# Mutating a nanobody against a Gordonia RelE/ParE family toxin

The starting design was a 124-residue nanobody, modelled against a type II toxin-antitoxin system RelE/ParE family toxin from Gordonia sp.

Target sequence: MVDGVKPVEWRGDSSDVIRSLSEDLRDDLGYMLHQVQTDRTPSDFRPMPTVGAGVYELRASDSDGIARLMYIAKFAEAVYVLHVFQKKTQKTPQKDIDKAAKRLRDLMRERNG

Starting nanobody: QVQLQESGGGLVQAGGSLRLSCAASGRTSSVYNMGWFRQAPGKEREFVAAINWYLGLTYDADSVKGRFAISRDNAKNTVYLQMNSLKPEDTAVYYCAASRSFRFRFTLETADYWGQGTQVTVSS

This is the structural model for those sequences.
Amino acid sequence: MVDGVKPVEWRGDSSDVIRSLSEDLRDDLGYMLHQVQTDRTPSDFRPMPTVGAGVYELRASDSDGIARLMYIAKFAEAVYVLHVFQKKTQKTPQKDIDKAAKRLRDLMRERNG
Amino acid sequence: QVQLQESGGGLVQAGGSLRLSCAASGRTSSVYNMGWFRQAPGKEREFVAAINWYLGLTYDADSVKGRFAISRDNAKNTVYLQMNSLKPEDTAVYYCAASRSFRFRFTLETADYWGQGTQVTVSS
């Protein structure tokens, strides 16, 4: 534990993807993720029940595109980042929903045993 | 107020390895980024590598990518710079720095606290 801040666990390639984003997209997603870590309401988020219960999506955009970060924060030990991706439209593609859902299933198996 | 203390510098032959440490003390809860800059004689101080403390994300300069790795020990408020495949061009005074800025951009302008520096000399 660092100063009462819940740690982040980056699943799959999610840390690589966030590092590859433009500085503005990376800063916006990072700041909102820090709000989640400190039990604050992030400035732009929505539930993602199609991925799983308790899963949410952070949204950032700039002149070059749109980035999304899907996470689950209901567990005491960490905020789990399931998937980070860029897209051209507001609608989340099914492939990204499927990838986050698979990573959630993998996470649940690891947590249970 | 935050104090930074570097250690681990020294003389090493080209191709060798060295690990730098930077211990932070004081009001460290306000520090969001820690990392390393370096300054060769007659050159400007330049960014080397940093870690965002709470997110655990690392970033590094292109000139050291693949050769240097930054890491942290949260329990000790310490960051490490593992330097591998060292080249004479890596010879510099290495400075630990810390920033209260949350931005991933770690620059001379955003660095709030500095160590005294540790000399790394890479001989051919």

Residues are numbered sequentially along each chain, not by an antibody scheme. The nanobody's CDR3 lay along the target helix carrying Glu23, Asp27 and His34, with CDR1 also reaching His34. CDR2 spanned that helix, the strand bearing Trp10 and the target's N-terminal loop. All structures and effects on binding described here came from computation rather than experiment.

## 1. Leu55 to Met and Phe104 to Tyr

In CDR2, Leu55 rested against the target's Gly30 and Leu33 and made a backbone hydrogen bond to Trp10. In CDR3, Phe104 lay against the target's Arg26, its backbone bonded to Asp27. Together, the mutations were predicted to weaken binding greatly. No reliable pose emerged, and neither change could be blamed individually.

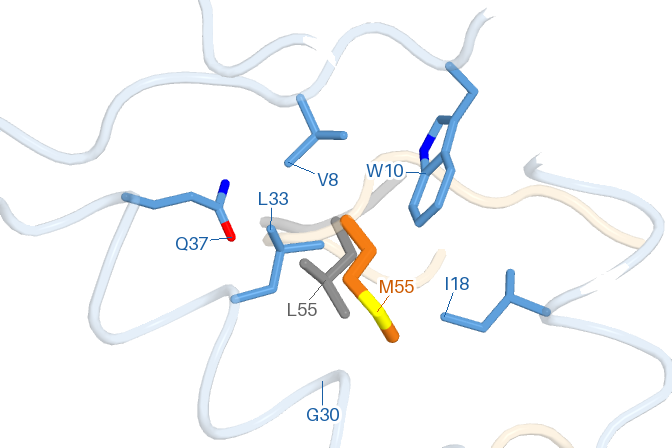
Leu55 to Met near the target's Trp10, Gly30 and Leu33, with the old side chain gray, the new one orange and target residues blue. The close-ups each come from a single predicted structure, whose polar contacts are dashed; the text follows the consensus of the predictions, so the two can differ.

## 2. Leu55 to Tyr and Phe102 to Thr

This candidate changed Leu55, beside the target's Gly30 and Leu33, and CDR3's Phe102, which covered the target's Gly30, Tyr31 and His34. The modelled interaction got much weaker, and the placement became uncertain. Added bulk at one position or lost aromatic surface at the other could have been responsible.

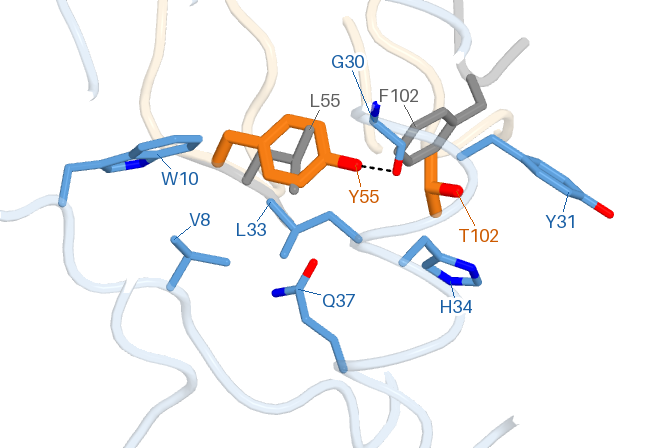
Leu55 to Tyr and Phe102 to Thr, with the target's Gly30, Tyr31, Leu33 and His34.

## 3. Arg105 to Lys

Arg105 in CDR3 leaned on the target's Glu23 and formed salt bridges with Glu23, Asp24 and Asp27. With lysine, predicted binding was essentially unchanged, and the starting design remained the running best. Lys105 kept only the Glu23 contacts, suggesting that a positive charge near this acidic patch mattered more than the full network.

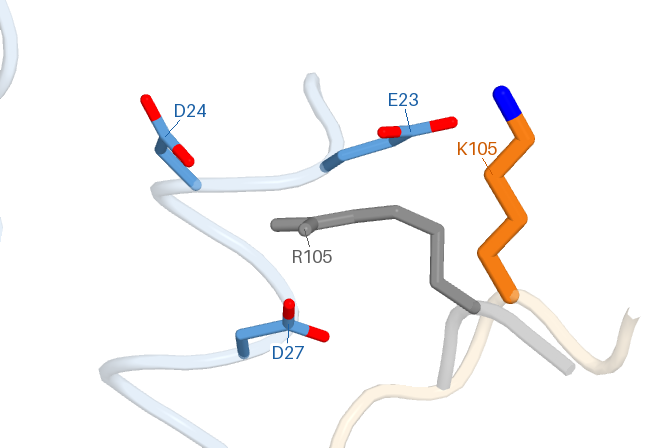
Arg105 to Lys beside the target's Glu23, Asp24 and Asp27.

## 4. Tyr32 to Ser

Tyr32 in CDR1 sat against the target's His34. Serine was predicted to weaken binding sharply. It made no stable contact, and the nanobody's Leu57 also lost touch with the target's Ile18. Serine was probably too short to replace a ring that helped seat the nanobody.

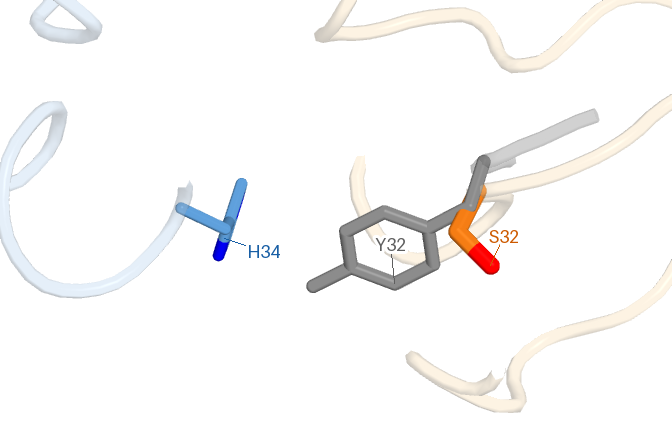
Tyr32 to Ser next to the target's His34.

## 5. Tyr54 to Ser

Tyr54 in CDR2 touched the target's Val2, Val5 and His34, hydrogen-bonded to Asp3, and made a backbone hydrogen bond to Gln37. The modelled interaction stayed about as strong, so the mutation was not kept.

Ser54 retained the backbone bond and added hydrogen bonds to the target's His34 and Gln37. The nanobody's Tyr32 reached the target's Val2, and its Asn77 bonded to the backbone of Met1. These gains may have offset the missing ring.

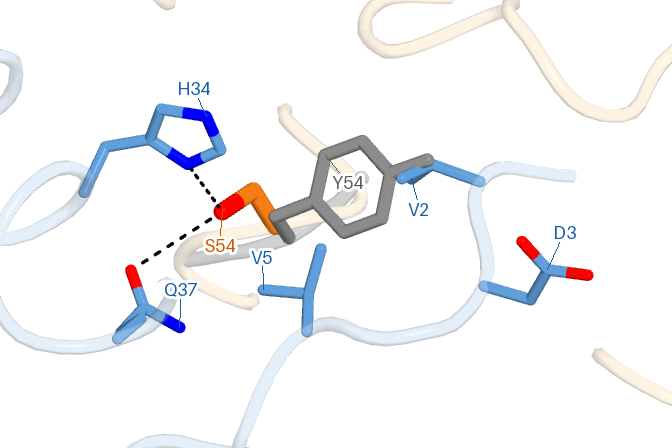
Tyr54 to Ser among the target's Val2, Asp3, Val5, His34 and Gln37.

## 6. Phe102 to Leu and Arg103 to Asn

Phe102 covered the target's Gly30, Tyr31 and His34, while neighbouring Arg103 formed a salt bridge with the target's Asp27. Predicted binding fell steeply, and the complex could not be modelled with confidence. A ring and a complementary charge had gone at once, and either loss might have mattered.

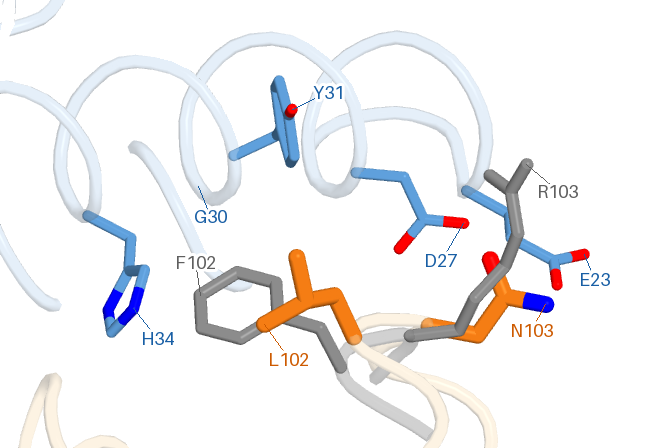
Phe102 to Leu and Arg103 to Asn, with the target's Asp27, Gly30, Tyr31 and His34.

## 7. Leu57 to Phe

Leu57 in CDR2 nestled against the target's Trp10 and Ile18. Phenylalanine made the modelled interaction far weaker and left no dependable pose. Since both side chains are hydrophobic, the larger, rigid ring was presumably a poor fit.

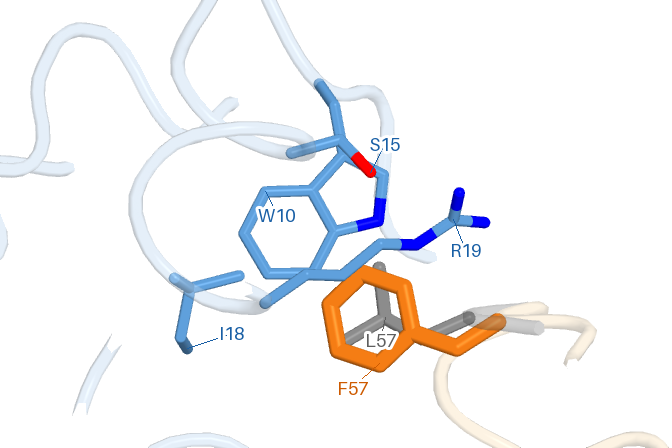
Leu57 to Phe near the target's Trp10, Ser15, Ile18 and Arg19.

## 8. Arg105 to Phe

Here an aromatic residue replaced the arginine that bridged the target's Glu23, Asp24 and Asp27. The mutation was predicted to weaken binding. Phe105 only grazed the target's Glu23 and Arg26 and could form no salt bridge. Alongside the tolerated lysine, this pointed to charge as the useful property.

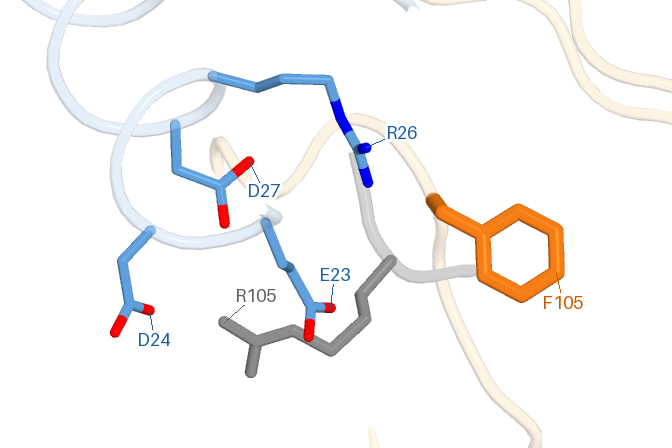
Arg105 to Phe beside the target's Glu23, Asp24, Arg26 and Asp27.

## 9. Leu57 to Lys

This candidate put a positive charge where leucine met the target's Trp10 and Ile18. Binding was predicted to be much weaker, with no trustworthy placement. Burying a charge against nonpolar residues is costly, and with phenylalanine also disfavored, the site seemed selective for both shape and hydrophobicity.

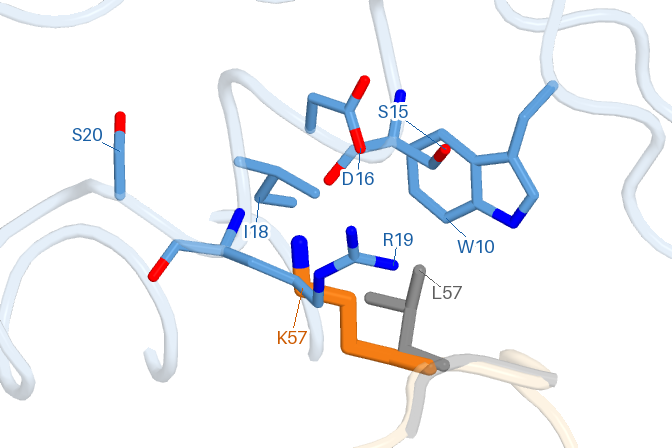
Leu57 to Lys, with the variant laid onto the earlier design's pose near the target's Trp10, Ile18 and Arg19.

## 10. Leu55 to Phe

Leu55, bonded through its backbone to the target's Trp10 and touching Gly30 and Leu33, was now changed alone. The modelled interaction weakened drastically, and the pose was unresolved. A broad ring may not have fitted this close to the helix, which could also have affected the tyrosine in candidate 2.

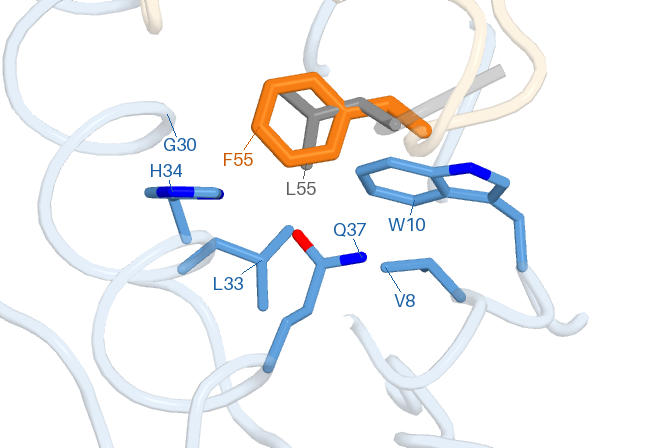
Leu55 to Phe near the target's Val8, Trp10, Gly30 and Leu33.

## 11. Phe102 to His

Phe102 spread across the target's Gly30, Tyr31 and His34. Swapping in histidine was predicted to weaken binding. Of those partners, His102 kept only Tyr31, probably because a smaller, more polar ring covered the helix surface less well.

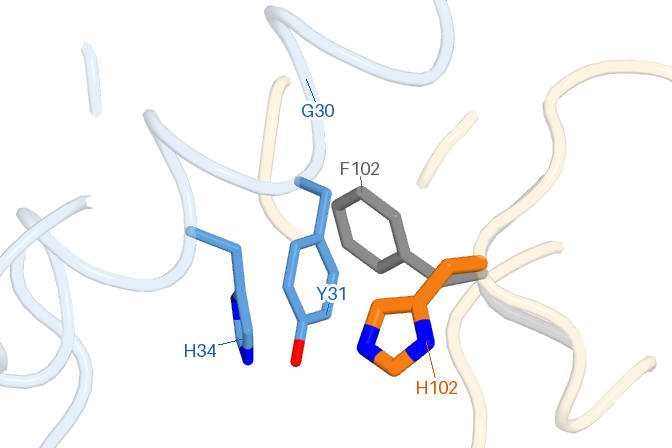
Phe102 to His against the target's Gly30, Tyr31 and His34.

## 12. Arg103 to Ser and Phe104 to Gly

Arg103 paired with the target's Asp27, and Phe104 lay on Arg26 with a backbone bond to Asp27. The modelled interaction became much weaker, and no convincing pose was found. Lost charge, lost nonpolar surface and a floppier glycine-containing loop were all plausible causes.

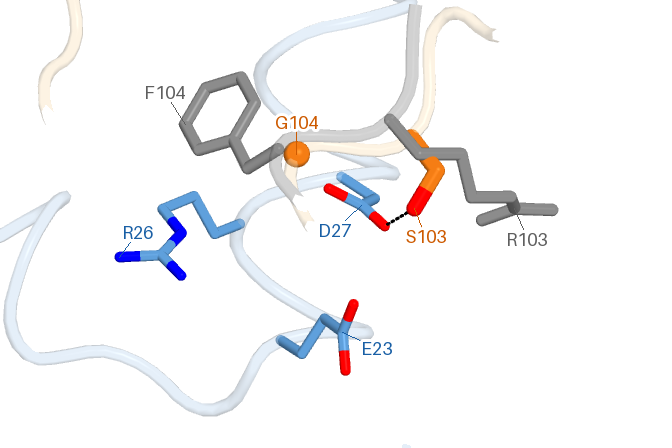
Arg103 to Ser and Phe104 to Gly, with the target's Glu23, Arg26 and Asp27.

## 13. Tyr54 to Leu

Leucine replaced the tyrosine that contacted the target's Val2, Asp3, Val5, His34 and Gln37. Predicted binding weakened. Leu54 touched Val5, His34 and Gln37 and kept the backbone bond, but lost Val2 and Asp3. Meanwhile, the nanobody's Thr28 and Val31 gained contacts with the target's Met1 and Val2. These mixed changes did not clearly explain why leucine fared worse than serine.

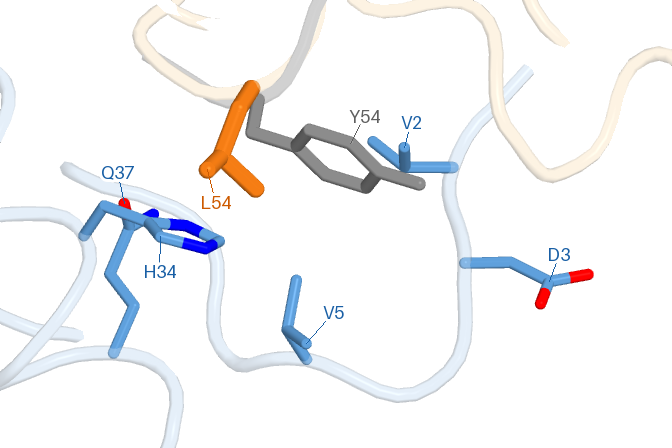
Tyr54 to Leu among the target's Val2, Asp3, Val5, His34 and Gln37.

## 14. Ser99 to Thr and Phe104 to Leu

Ser99 in CDR3 had no stable target contact, while Phe104 touched the target's Arg26 and bonded through its backbone to Asp27. The pair was predicted to strengthen binding, and this candidate became the running best.

Thr99 likewise made no steady contact, and Leu104 preserved both interactions. The gains appeared in CDR1, where Thr28 hydrogen-bonded to the backbone of the target's Met1 and Val31 settled against that residue. A subtle repositioning may have helped, but neither mutation could be credited alone.

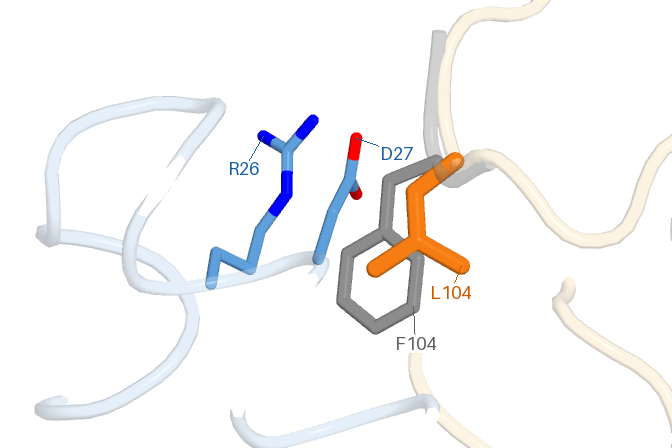
Phe104 to Leu beside the target's Arg26 and Asp27.

## 15. Tyr59 to Arg

In the new running best, CDR2's Tyr59 rested against the target's Arg19 and Arg26. Arginine made the modelled interaction far weaker. Arg59 held no steady contact, and the nanobody's Asn77 lost the target's Met1. Repulsion was the likely reason, since a positive charge had replaced a ring suited to lying against arginines.

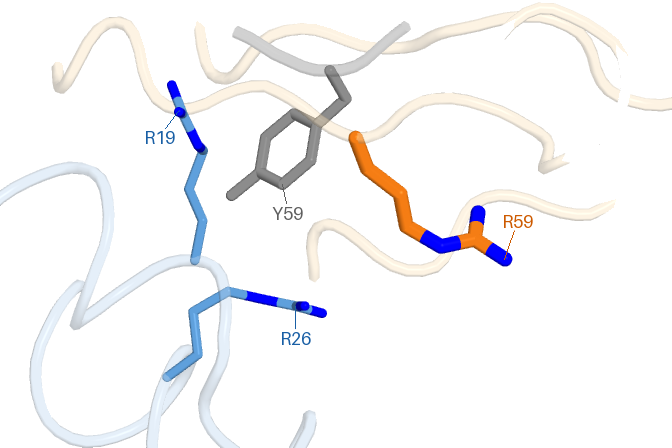
Tyr59 to Arg near the target's Arg19 and Arg26.

## 16. Tyr54 to Ala

Tyr54 now touched the target's Met1, Val2, Val5 and His34, hydrogen-bonded to the backbone of Val2, and kept its own backbone bond to Gln37. Alanine was predicted to strengthen binding and was carried forward.

Ala54 retained only the Gln37 bond. However, the nanobody's Val31 gained a backbone-to-backbone hydrogen bond with the target's Val2, which Tyr32 also reached. Contact with the target's Arg19 passed from Tyr59 to Leu57. A small residue may have let the target's N-terminus settle against CDR1, although serine had been merely neutral in the starting design.

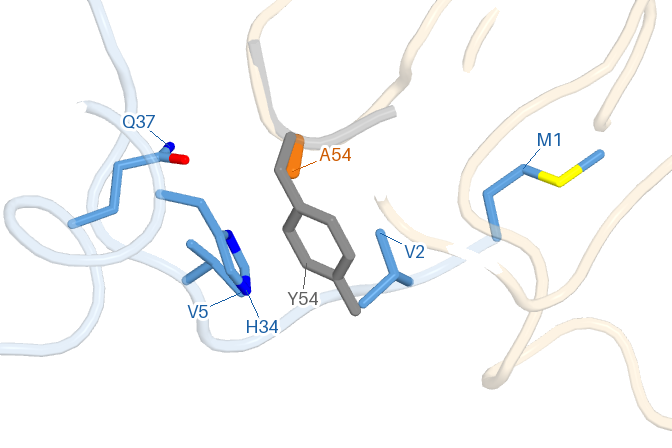
Tyr54 to Ala among the target's Met1, Val2, Val5, His34 and Gln37.

## 17. Leu55 to Met

Leu55 still touched the target's Gly30 and Leu33, with its backbone bonded to Trp10. With methionine, the modelled interaction got stronger, giving a new running best.

Met55 kept those contacts and extended to the target's Val8 and His34. Ala54 gained the target's Val5 and Leu104 gained Gly30, while Arg103 and Leu104 lost some close contact with Asp27. A slender, flexible chain probably filled space that a ring could not. The same mutation had appeared in candidate 1, so that result likely reflected Phe104 to Tyr or the different background.

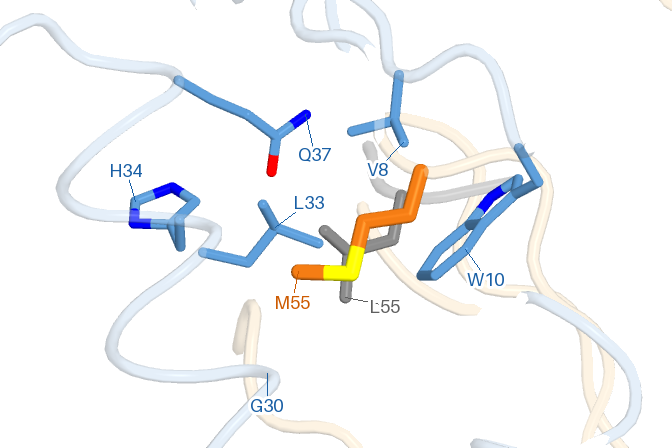
Leu55 to Met among the target's Val8, Trp10, Gly30, Leu33 and His34.

## What this target wants from a binder

The best design overall was candidate 17, carrying Tyr54 to Ala, Leu55 to Met, Ser99 to Thr and Phe104 to Leu. It had a confidently modelled interface and was predicted to bind far more strongly than the starting design.

Final nanobody: QVQLQESGGGLVQAGGSLRLSCAASGRTSSVYNMGWFRQAPGKEREFVAAINWAMGLTYDADSVKGRFAISRDNAKNTVYLQMNSLKPEDTAVYYCAATRSFRLRFTLETADYWGQGTQVTVSS

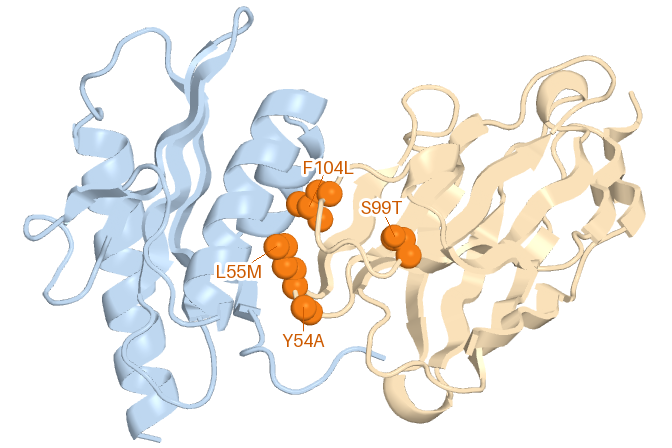
The whole final complex, with the target pale blue, the nanobody pale orange and side chains that differ from the start as orange spheres.

In CDR2, the predictions favored flexible methionine at 55, between the target's strand and helix, and leucine at 57, against its Trp10 and Ile18. Alanine suited 54, preserving the backbone bond to the target's Gln37 while CDR1 held the target's Met1 and Val2.

They also favored keeping the binder's aromatic residues: Tyr32 against the target's His34, Tyr59 against Arg26, and Phe102 against Tyr31 and His34. Facing the target's acidic Glu23, Asp24 and Asp27, binder position 105 did best with arginine or lysine. The binder's Arg103 kept its salt bridge there, and Leu104 with Thr99 was favored as a pair, though none of these positions was tested alone.

On the binder, the predictions argued against rings at 55, 57 or 105, positive charge at 57 or 59, leucine at 54, and smaller polar replacements for Tyr32 or Phe102.